Antibody Fv substitutions against a bacterial HPt domain-containing protein

Target sequence: MEWVDRKVLQQLAEDIGPDMLPVVIAVFIEEVGEQLSQLRPLYEQGEWEALARVAHSMKSSCGSYGAMTSYQQVMALEMASKQADVAEAERQLQLLEASLPQVLAFLTDYQ

Starting Fv: VH: QVQLQESGPGLVKPSETLSLTCSISGVSVSAVIWSWIRQSPGKGLEWIGYINPNGRPLYNPSLKSRLTISVDTSKNQFSLKITSVTAADTAVYYCASRSFGIPGTFAYWGQGTPVTVSS VL: EIVLTQSPATLSVSPGGRASLSCRASQSIGKALSWYQQKPGQAPRLVIYGASKRATDISPRFSGSRSGTDFNLTISRMQSGDFAVYFCQQSLILPYTFGQGTKLEIK

Structure prediction before any mutation:
């Protein structure tokens, strides 16, 4: 299973210039890694609005870089957070904690 | 030229609060991400947390309930507080900053300040 | 959290010799690995970042390499200033984590 759709990355490189792709990937890795570390604390504190906002931002980022499995997971986490669905939020958070590190590791190699 | 210097008490009693400050020169405290890293005898290096330019801290989950990292722009400093300390918090404490455009890599370090937690 | 396992704990090398230090990550971290040198009484100094890139002012005698989750630091033509403790550090996932260190000492 490819963690990231390479066609999306190729299109991104065409849109911004291939020399800029490593730069924006580095920003993505740092920002998404930071956001991932925020999710568990927000869930544990019951901060549902904040959790939904972070998940929403991550959804946009993941879609832009072709990380479609993570895109679906943060979308589900966002929805669960808006409904305060504790069990579903926990399940999606666990999936993200397993999958997002793989996405980030793949992107360090793509450069 | 960026320079970092830690300061604070070298001895702290168990259950009290460890409080350290990092003084920065050569660049604004608001310009980059600043980290605290500690090194204990036998445990090696441990990342404590950082504070980004917008003032939002991120903490190592193993310590997070006891940690506060904050910035004082008027003094060009950032600080670390650890509450309810035990002997396990005995370490040399470093402030550090990352390399340009390279996430999580520490190119700039203070000299380190030893802190002992003892009765 | 990602565990980094360094080996050996201590490595003895003659001046002019060659050292090879190992770091294994508990999961894939891509190229997000750095190496630091630390001499007694000093803060760590960045030597290698991105698995294989030398930091500013680091001699070409230092090189880093990666095979999967296994990372190596190689130091050729060992000089007196190279005898120190070396740490690897991953920068992919918070919390950032360090290996326990390899002490490189004169044989």
């Amino acid at each position: 299973m490819e963690w990231v759709d390479r066609k999306v990355l190729q299109q991104l490189a065409e849109d911004i210039g291939p020399d800029m792709l490593p730069v924006v990937i580095a920003v993505f890795i740092e920002e998404v890694g930071e956001q991932l570390s925020q999710l568990r604390p927000l869930y544990e504190q019951g901060e549902w609005e904040a959790l939904a906002r972070v998940a929403h931002s991550m959804k946009s980022s993941c879609g832009s870089y072709g990380a479609m499995t993570s895109y679906q997971q943060v979308m589900a986490l966002e929805m669960a957070s808006k409904q305060a669905d504790v069990a579903e939020a926990e399940r999606q958070l666990q999936l993200l904690e397993a999958s997002l590190p793989q996405v980030l590791a793949f992107l360090t190699d793509y450069q | 030229q960026v320079q970092l210097q830690e300061s604070g008490p070298g001895l702290v009693k168990p259950s009290e609060t460890l409080s350290l400050t990092c003084s920065i020169s050569g660049v604004s405290v608001s310009a980059v991400i600043w980290s605290w890293i500690r090194q204990s005898p036998g445990k090696g290096l441990e990342w404590i947390g950082y504070i980004n330019p917008n003032g939002r801290p991120l903490y190592n989950p193993s310590l997070k309930s006891r940690l506060t990292i904050s910035v004082d722009t008027s003094k060009n400093q950032f600080s670390l507080k650890i509450t309810s300390v035990t002997a396990a918090d005995t370490a040399v404490y470093y402030c550090a900053s990352r390399s340009f455009g390279i996430p999580g890599t520490f190119a700039y370090w203070g000299q380190g300040t030893p802190v002992t937690v003892s009765s | 959290e990602i565990v980094l396992t360094q080996s050996p704990a201590t490595l003895s090398v003659s001046p002019g010799g060659r050292a090879s230090l190992s770091c294994r990550a508990s999961q894939s971290i891509g190229k997000a690995l750095s190496w630091y040198q630390q001499k007694p009484g000093q803060a760590p100094r960045l030597v290698i970042y991105g698995a294989s890139k030398r930091a500013t002012d680091i001699s070409p005698r230092f090189s880093g390499s990666r095979s999967g989750t296994d990372f190596n630091l190689t130091i050729s033509r060992m000089q007196s200033g190279d005898f120190a403790v070396y740490f690897c550090q991953q920068s992919l996932i918070l919390p950032y984590t360090f290996g326990q260190g390899t002490k490189l000492e004169i044989k």

The site on the HPt domain-containing protein is mostly helical, spanning parts of V23 to S37 and P101 to Q111. Antibody residues are marked HC (heavy chain) or LC (light chain), and unmarked residues belong to the target. Numbering runs sequentially along each chain. All structures and binding effects are computed rather than measured, and may be mistaken.

Initially, HC R98 forms a salt bridge with E30, HC Y50 hydrogen-bonds to E34, and framework residue LC R66 pairs with D109. CDR-L3 lies against S37, P101, L104 and A105. Each candidate is compared with the baseline, the best design so far.

Candidate 1. LC Q27W + K31R + L92H + I93F alters CDR-L1 and CDR-L3. LC Q27 grazes P101, LC K31 makes a backbone hydrogen bond to T108, LC L92 meets L104 and A105, and LC I93 rests on P101. Predicted affinity worsens sharply. No reliable complex emerges, so no single cause can be identified, though histidine may suit this nonpolar patch poorly.

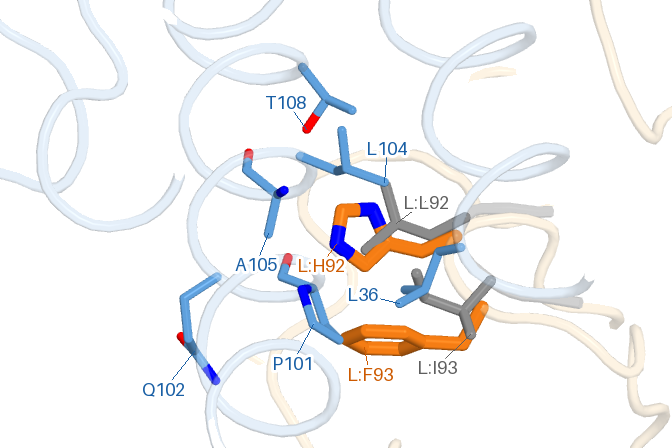
LC L92H + I93F overlaid on the earlier pose near P101, L104 and A105, with old side chains gray, new ones orange and target residues blue. Here and below, any dashes link polar atoms that lie close in one sampled model; only those that persist from model to model count as bonds in the text.

Candidate 2. HC L58I + LC I93L swaps isomers at positions touching E34 and P101, respectively. Modelled binding improves, and both substitutions enter the baseline. The contacts stay the same; shifted branching may give a better fit at either position.

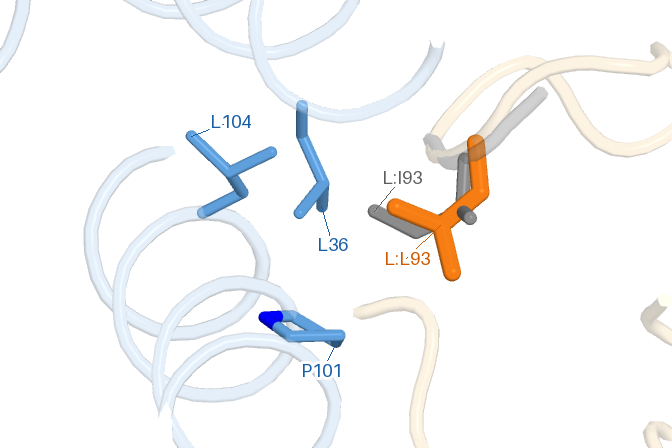
LC I93L beside target L36, P101 and L104.

Candidate 3. HC R98V replaces the CDR-H3 arginine paired with E30. The substitution greatly weakens predicted binding and is dropped. No dependable pose remains, probably because short, neutral valine cannot supply a salt bridge that anchors the loop.

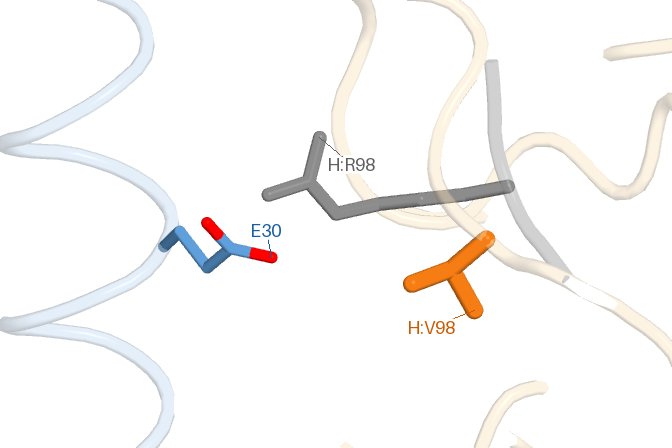
HC R98V overlaid on the earlier pose beside target E30.

Candidate 4. HC A31S + I33S + R56S + F100L spans the three HC loops. HC I33 brushes E30, HC R56 brushes E34 and Q38, and the others lack stable contacts. The candidate ranks higher for computed binding and becomes the baseline. None of the new residues steadily touches the target, but HC Y50 now packs against E34, suggesting an indirect benefit.

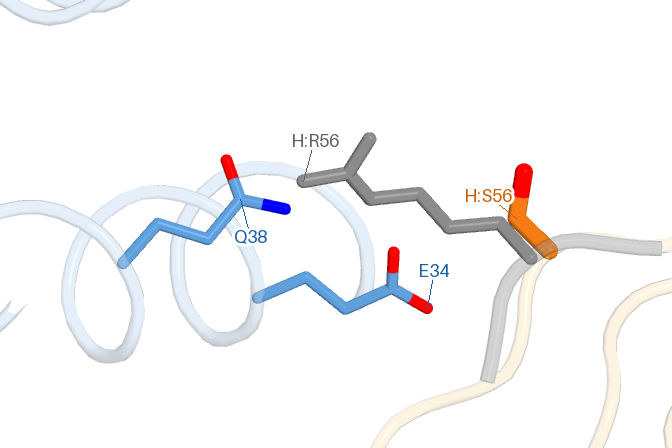
HC R56S near target E34 and Q38.

Candidate 5. LC Q27E + K31Y + L93D changes two neighbours of P101, plus the lysine contacting T108 and D109. Expected binding is greatly diminished, and the baseline stands. The model finds no convincing pose. Aspartate against nonpolar P101 and lost positive charge near D109 are both plausible costs.

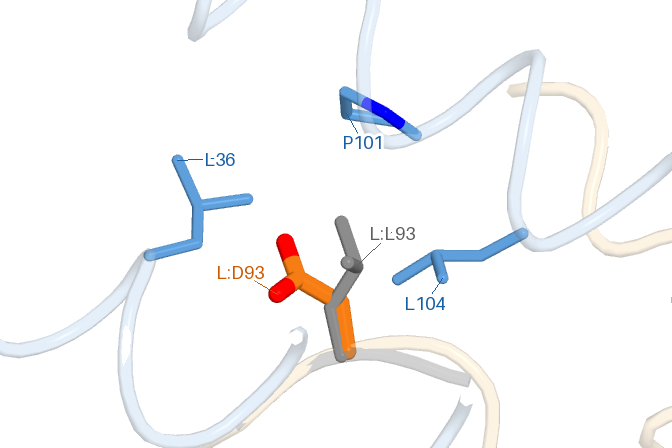
LC L93D overlaid on the earlier pose near target L36, P101 and L104.

Candidate 6. HC N52Y replaces a CDR-H2 asparagine that hydrogen-bonds to E34 in the baseline. Predicted affinity falls steeply, so asparagine stays. The Fv has no reliable placement; the aromatic ring probably crowds a space where a small amide fits.

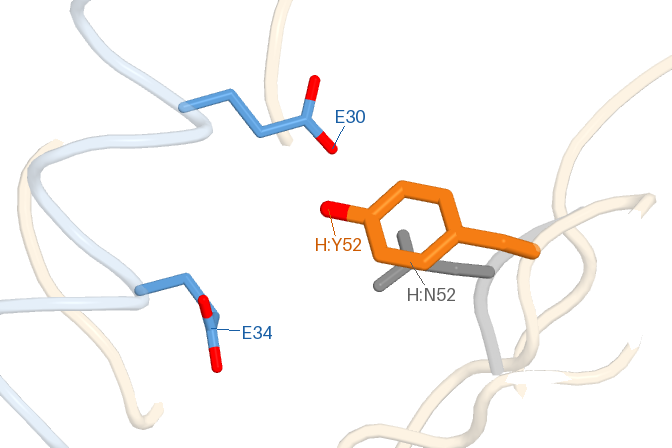
HC N52Y near target E30 and E34.

Candidate 7. HC I58A + LC L92M + L93D + L94N changes an isoleucine on E34 and three leucines that together cover L104, A105, P101, E34 and S37. Modelled binding is severely impaired, and nothing is kept. No clear pose emerges. Smaller or more polar residues likely sacrifice too much hydrophobic packing.

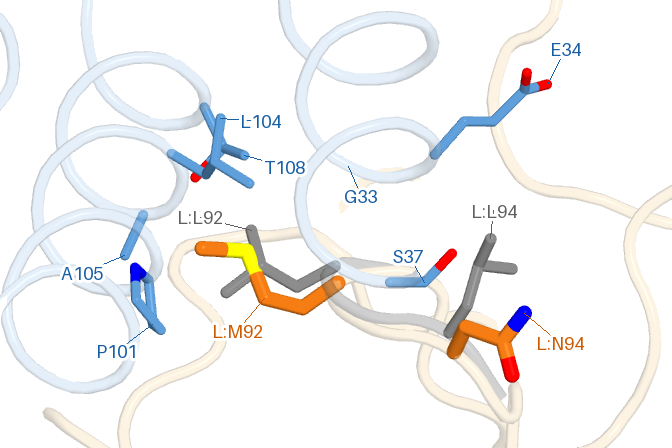
LC L92M + L94N overlaid on the earlier pose near target E34, S37, L104 and A105.

Candidate 8. HC I58M + R98F + LC K31N + A32T alters the packing on E34, the E30 salt bridge and the CDR-L1 contacts around T108 and D109. The set greatly weakens predicted binding and is discarded. No trustworthy complex results. Losing the arginine could suffice, as in candidate 3, but the other substitutions may contribute.

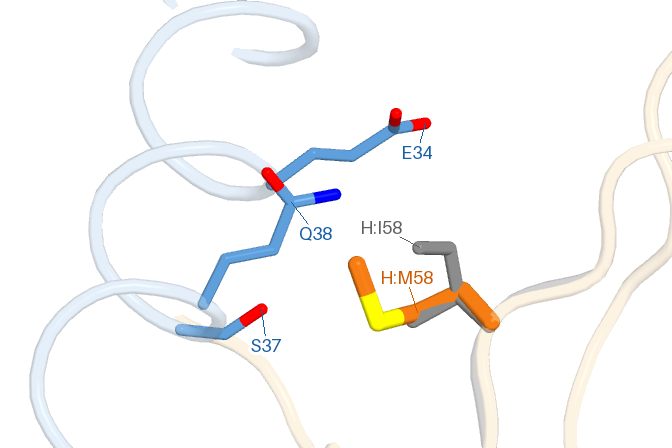
HC I58M overlaid on the earlier pose near target E34, S37 and Q38.

Candidate 9. HC N54R changes a CDR-H2 residue with no lasting target contact. It ranks above the baseline for computed binding and is carried forward. The arginine forms a salt bridge with E34, while HC I58 gains packing on Q38 and HC R98 on E30. Its length and positive charge probably let it engage a carboxylate beyond asparagine's reach.

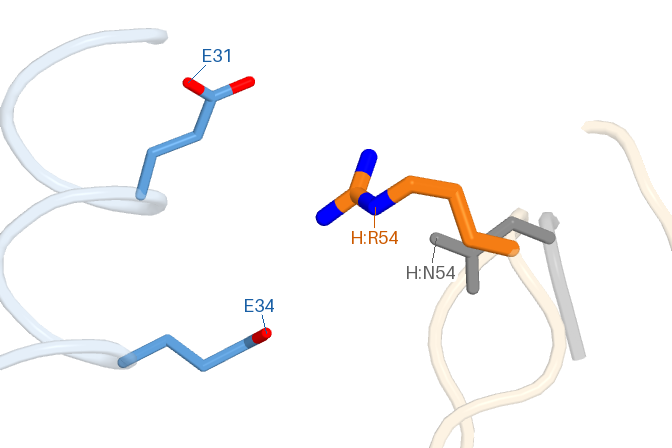
HC N54R near target E31 and E34.

Candidate 10. HC I58T + R98N + LC L94Q replaces the isoleucine on E34 and Q38, the arginine on E30 and the leucine on E34 and S37. Expected binding is much diminished, and the baseline holds. HC T58 and HC N98 only skim the target. LC Q94 meets G33 and E34 and hydrogen-bonds to the E34 backbone, while HC Y50 gains contact with E30. These additions apparently cannot offset the lost salt bridge and packing.

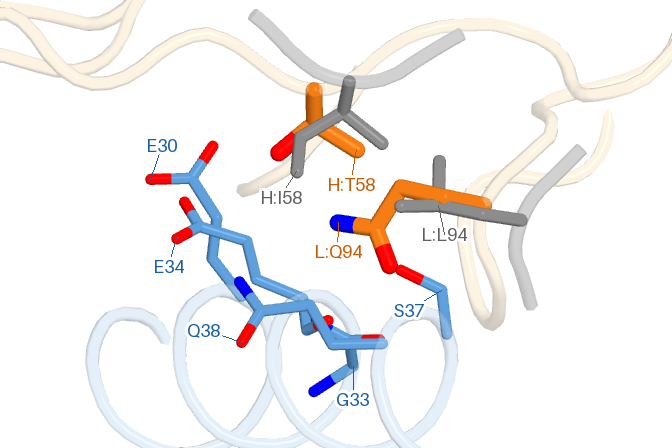
LC L94Q + HC I58T near target G33, E34, S37 and Q38.

Candidate 11. HC R54S replaces the arginine paired with E34. Predicted affinity worsens, so arginine remains. Serine makes no stable contact, and HC I58 and HC R98 lose their packing on E34 and E30, respectively. Like asparagine, serine seems to lack the reach and charge useful here.

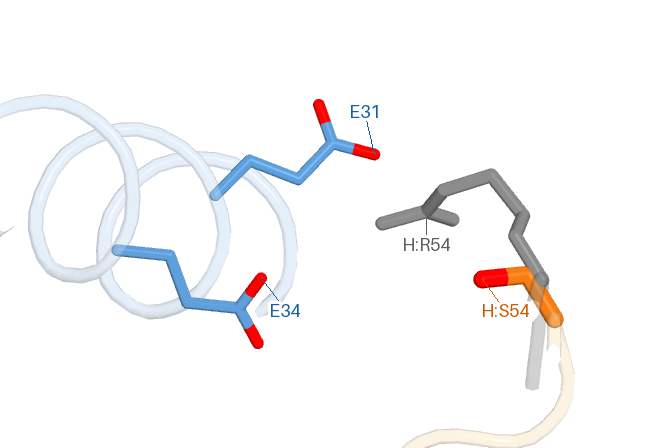
HC R54S near target E31 and E34.

Candidate 12. HC Y50R + G101M + LC G30Y + L94Q replaces two residues contacting E34 and two glycines, HC G101 grazing A26 and LC G30 grazing A105, T108 and D109. Modelled binding is heavily impaired, and the set is dropped. No pose is convincing. Losing the HC Y50 hydrogen bond or crowding CDR-L1 could each be responsible.

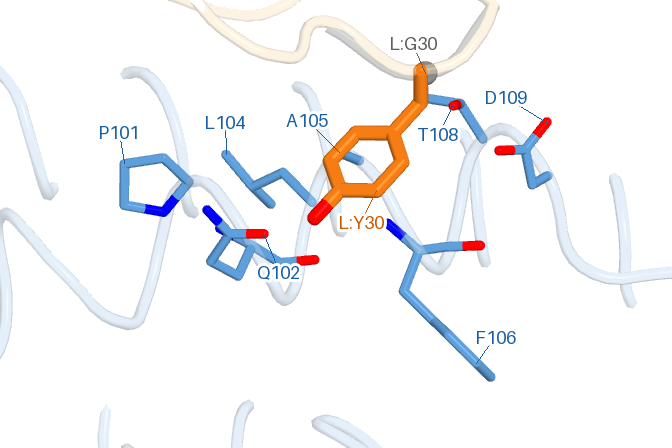
LC G30Y overlaid on the earlier pose near target A105, T108 and D109.

Candidate 13. LC K31T + L93F changes the lysine on T108 and D109 and the leucine on P101. The pair sharply weakens predicted binding and is not kept. No dependable complex forms. Threonine removes a charge near D109 and phenylalanine may be too bulky beside P101, but these effects cannot be separated.

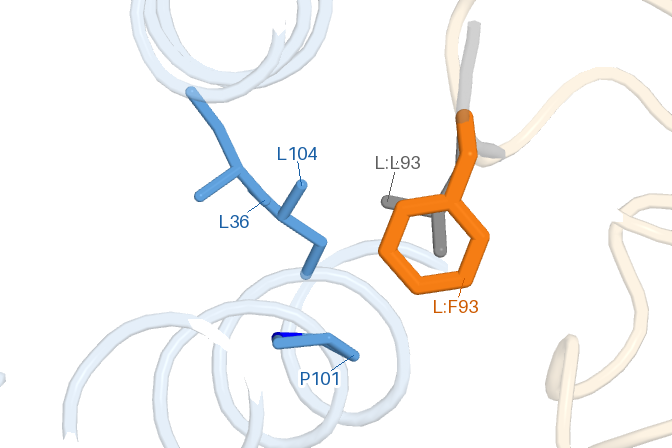
LC L93F near target L36, P101 and L104.

Candidate 14. HC G101L + I102L + P103F alters CDR-H3, where the glycine brushes A26, the isoleucine has no steady partner, and the proline lies on A26, I29 and E30. The candidate ranks higher for computed binding and becomes the baseline. HC L101 reaches V23, HC F103 meets Q111, and HC L100 settles on A26 and E30. Broader nonpolar packing seems to outweigh the loss of the HC N52 and HC R54 bonds to E34 and the HC I58 contact with Q38.

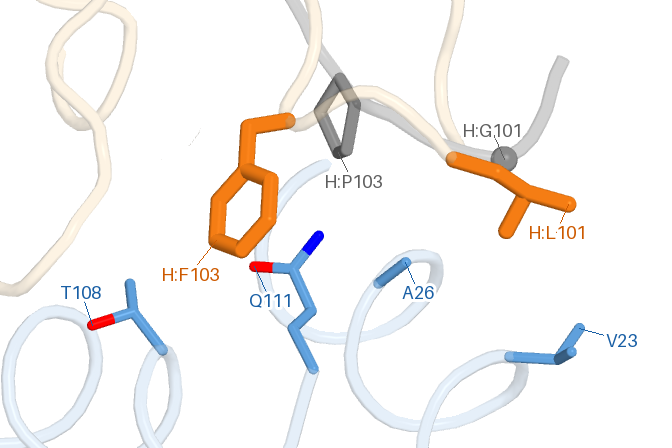
HC P103F + G101L near target V23, A26 and Q111, with the old binder overlaid on the new pose.

Candidate 15. HC Y50D + L100R + LC K31Y + A32G changes the tyrosine on E34, the leucine on A26 and E30, and two residues beside T108. Expected binding is drastically diminished, leaving the baseline unchanged. There is no reliable pose. Repulsion between the new aspartate and E34 is one of several possible causes.

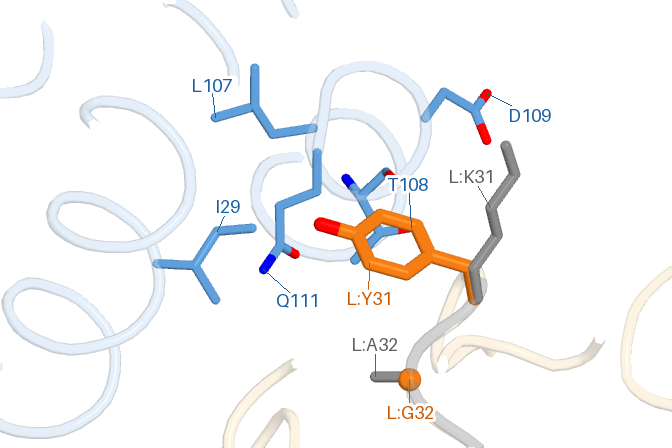
LC K31Y + A32G overlaid on the earlier pose near target T108, D109 and Q111.

Candidate 16. HC Y50F + LC L92V + L93I changes the tyrosine bonded to E34 and the leucines on L104, A105 and P101. Predicted affinity worsens, and the baseline stays. HC F50 has no steady contact, LC V92 touches L104 and T108, and LC I93 touches P101 and L104. Since LC packing persists, the missing hydroxyl is a likely cause, though it is not tested alone.

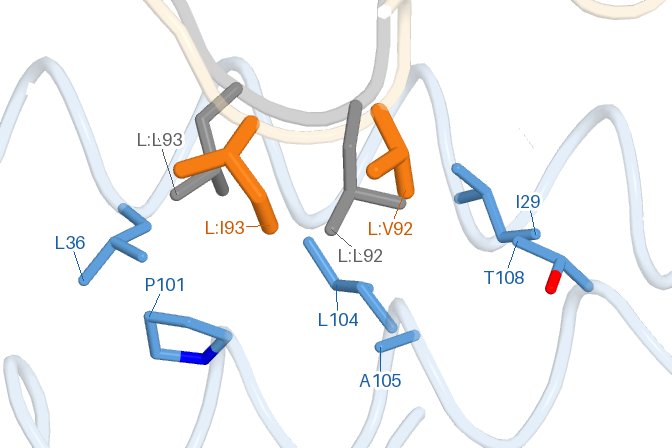
LC L92V + L93I near target P101, L104, A105 and T108.

The best design is candidate 14, predicted to bind far better than the starting Fv. It carries HC A31S + I33S + N54R + R56S + L58I + F100L + G101L + I102L + P103F + LC I93L.

Final Fv: VH: QVQLQESGPGLVKPSETLSLTCSISGVSVSSVSWSWIRQSPGKGLEWIGYINPRGSPIYNPSLKSRLTISVDTSKNQFSLKITSVTAADTAVYYCASRSLLLFGTFAYWGQGTPVTVSS VL: EIVLTQSPATLSVSPGGRASLSCRASQSIGKALSWYQQKPGQAPRLVIYGASKRATDISPRFSGSRSGTDFNLTISRMQSGDFAVYFCQQSLLLPYTFGQGTKLEIK

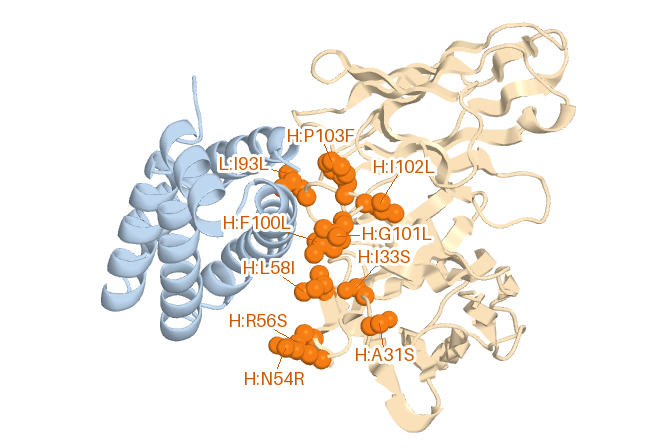
The final complex, with the target pale blue, the binder pale orange and side chains that differ from the start as orange spheres.

The predictions favor charged or hydrogen-bonding partners for the target's acidic residues. HC R98 on E30 has the clearest support. E34 takes a hydroxyl from HC Y50 and aliphatic packing from HC I58, while LC K31 and LC R66 cover T108 and D109. Small HC N52 and long, positive HC R54 are favored in single substitutions, although their bonds to E34 are absent from the final model.

Around these contacts, the predictions favor hydrophobic side chains: leucines at LC 92 to 94 across P101, L104, A105, E34 and S37, and HC L100, HC L101 and HC F103 across V23, A26, E30 and Q111. They argue against removing the charge at HC 98 or placing a bulky ring at HC 52. On evidence from combined substitutions only, they also disfavor replacing HC Y50 or LC K31, putting polar residues at LC 92 to 94, or using phenylalanine at LC 93.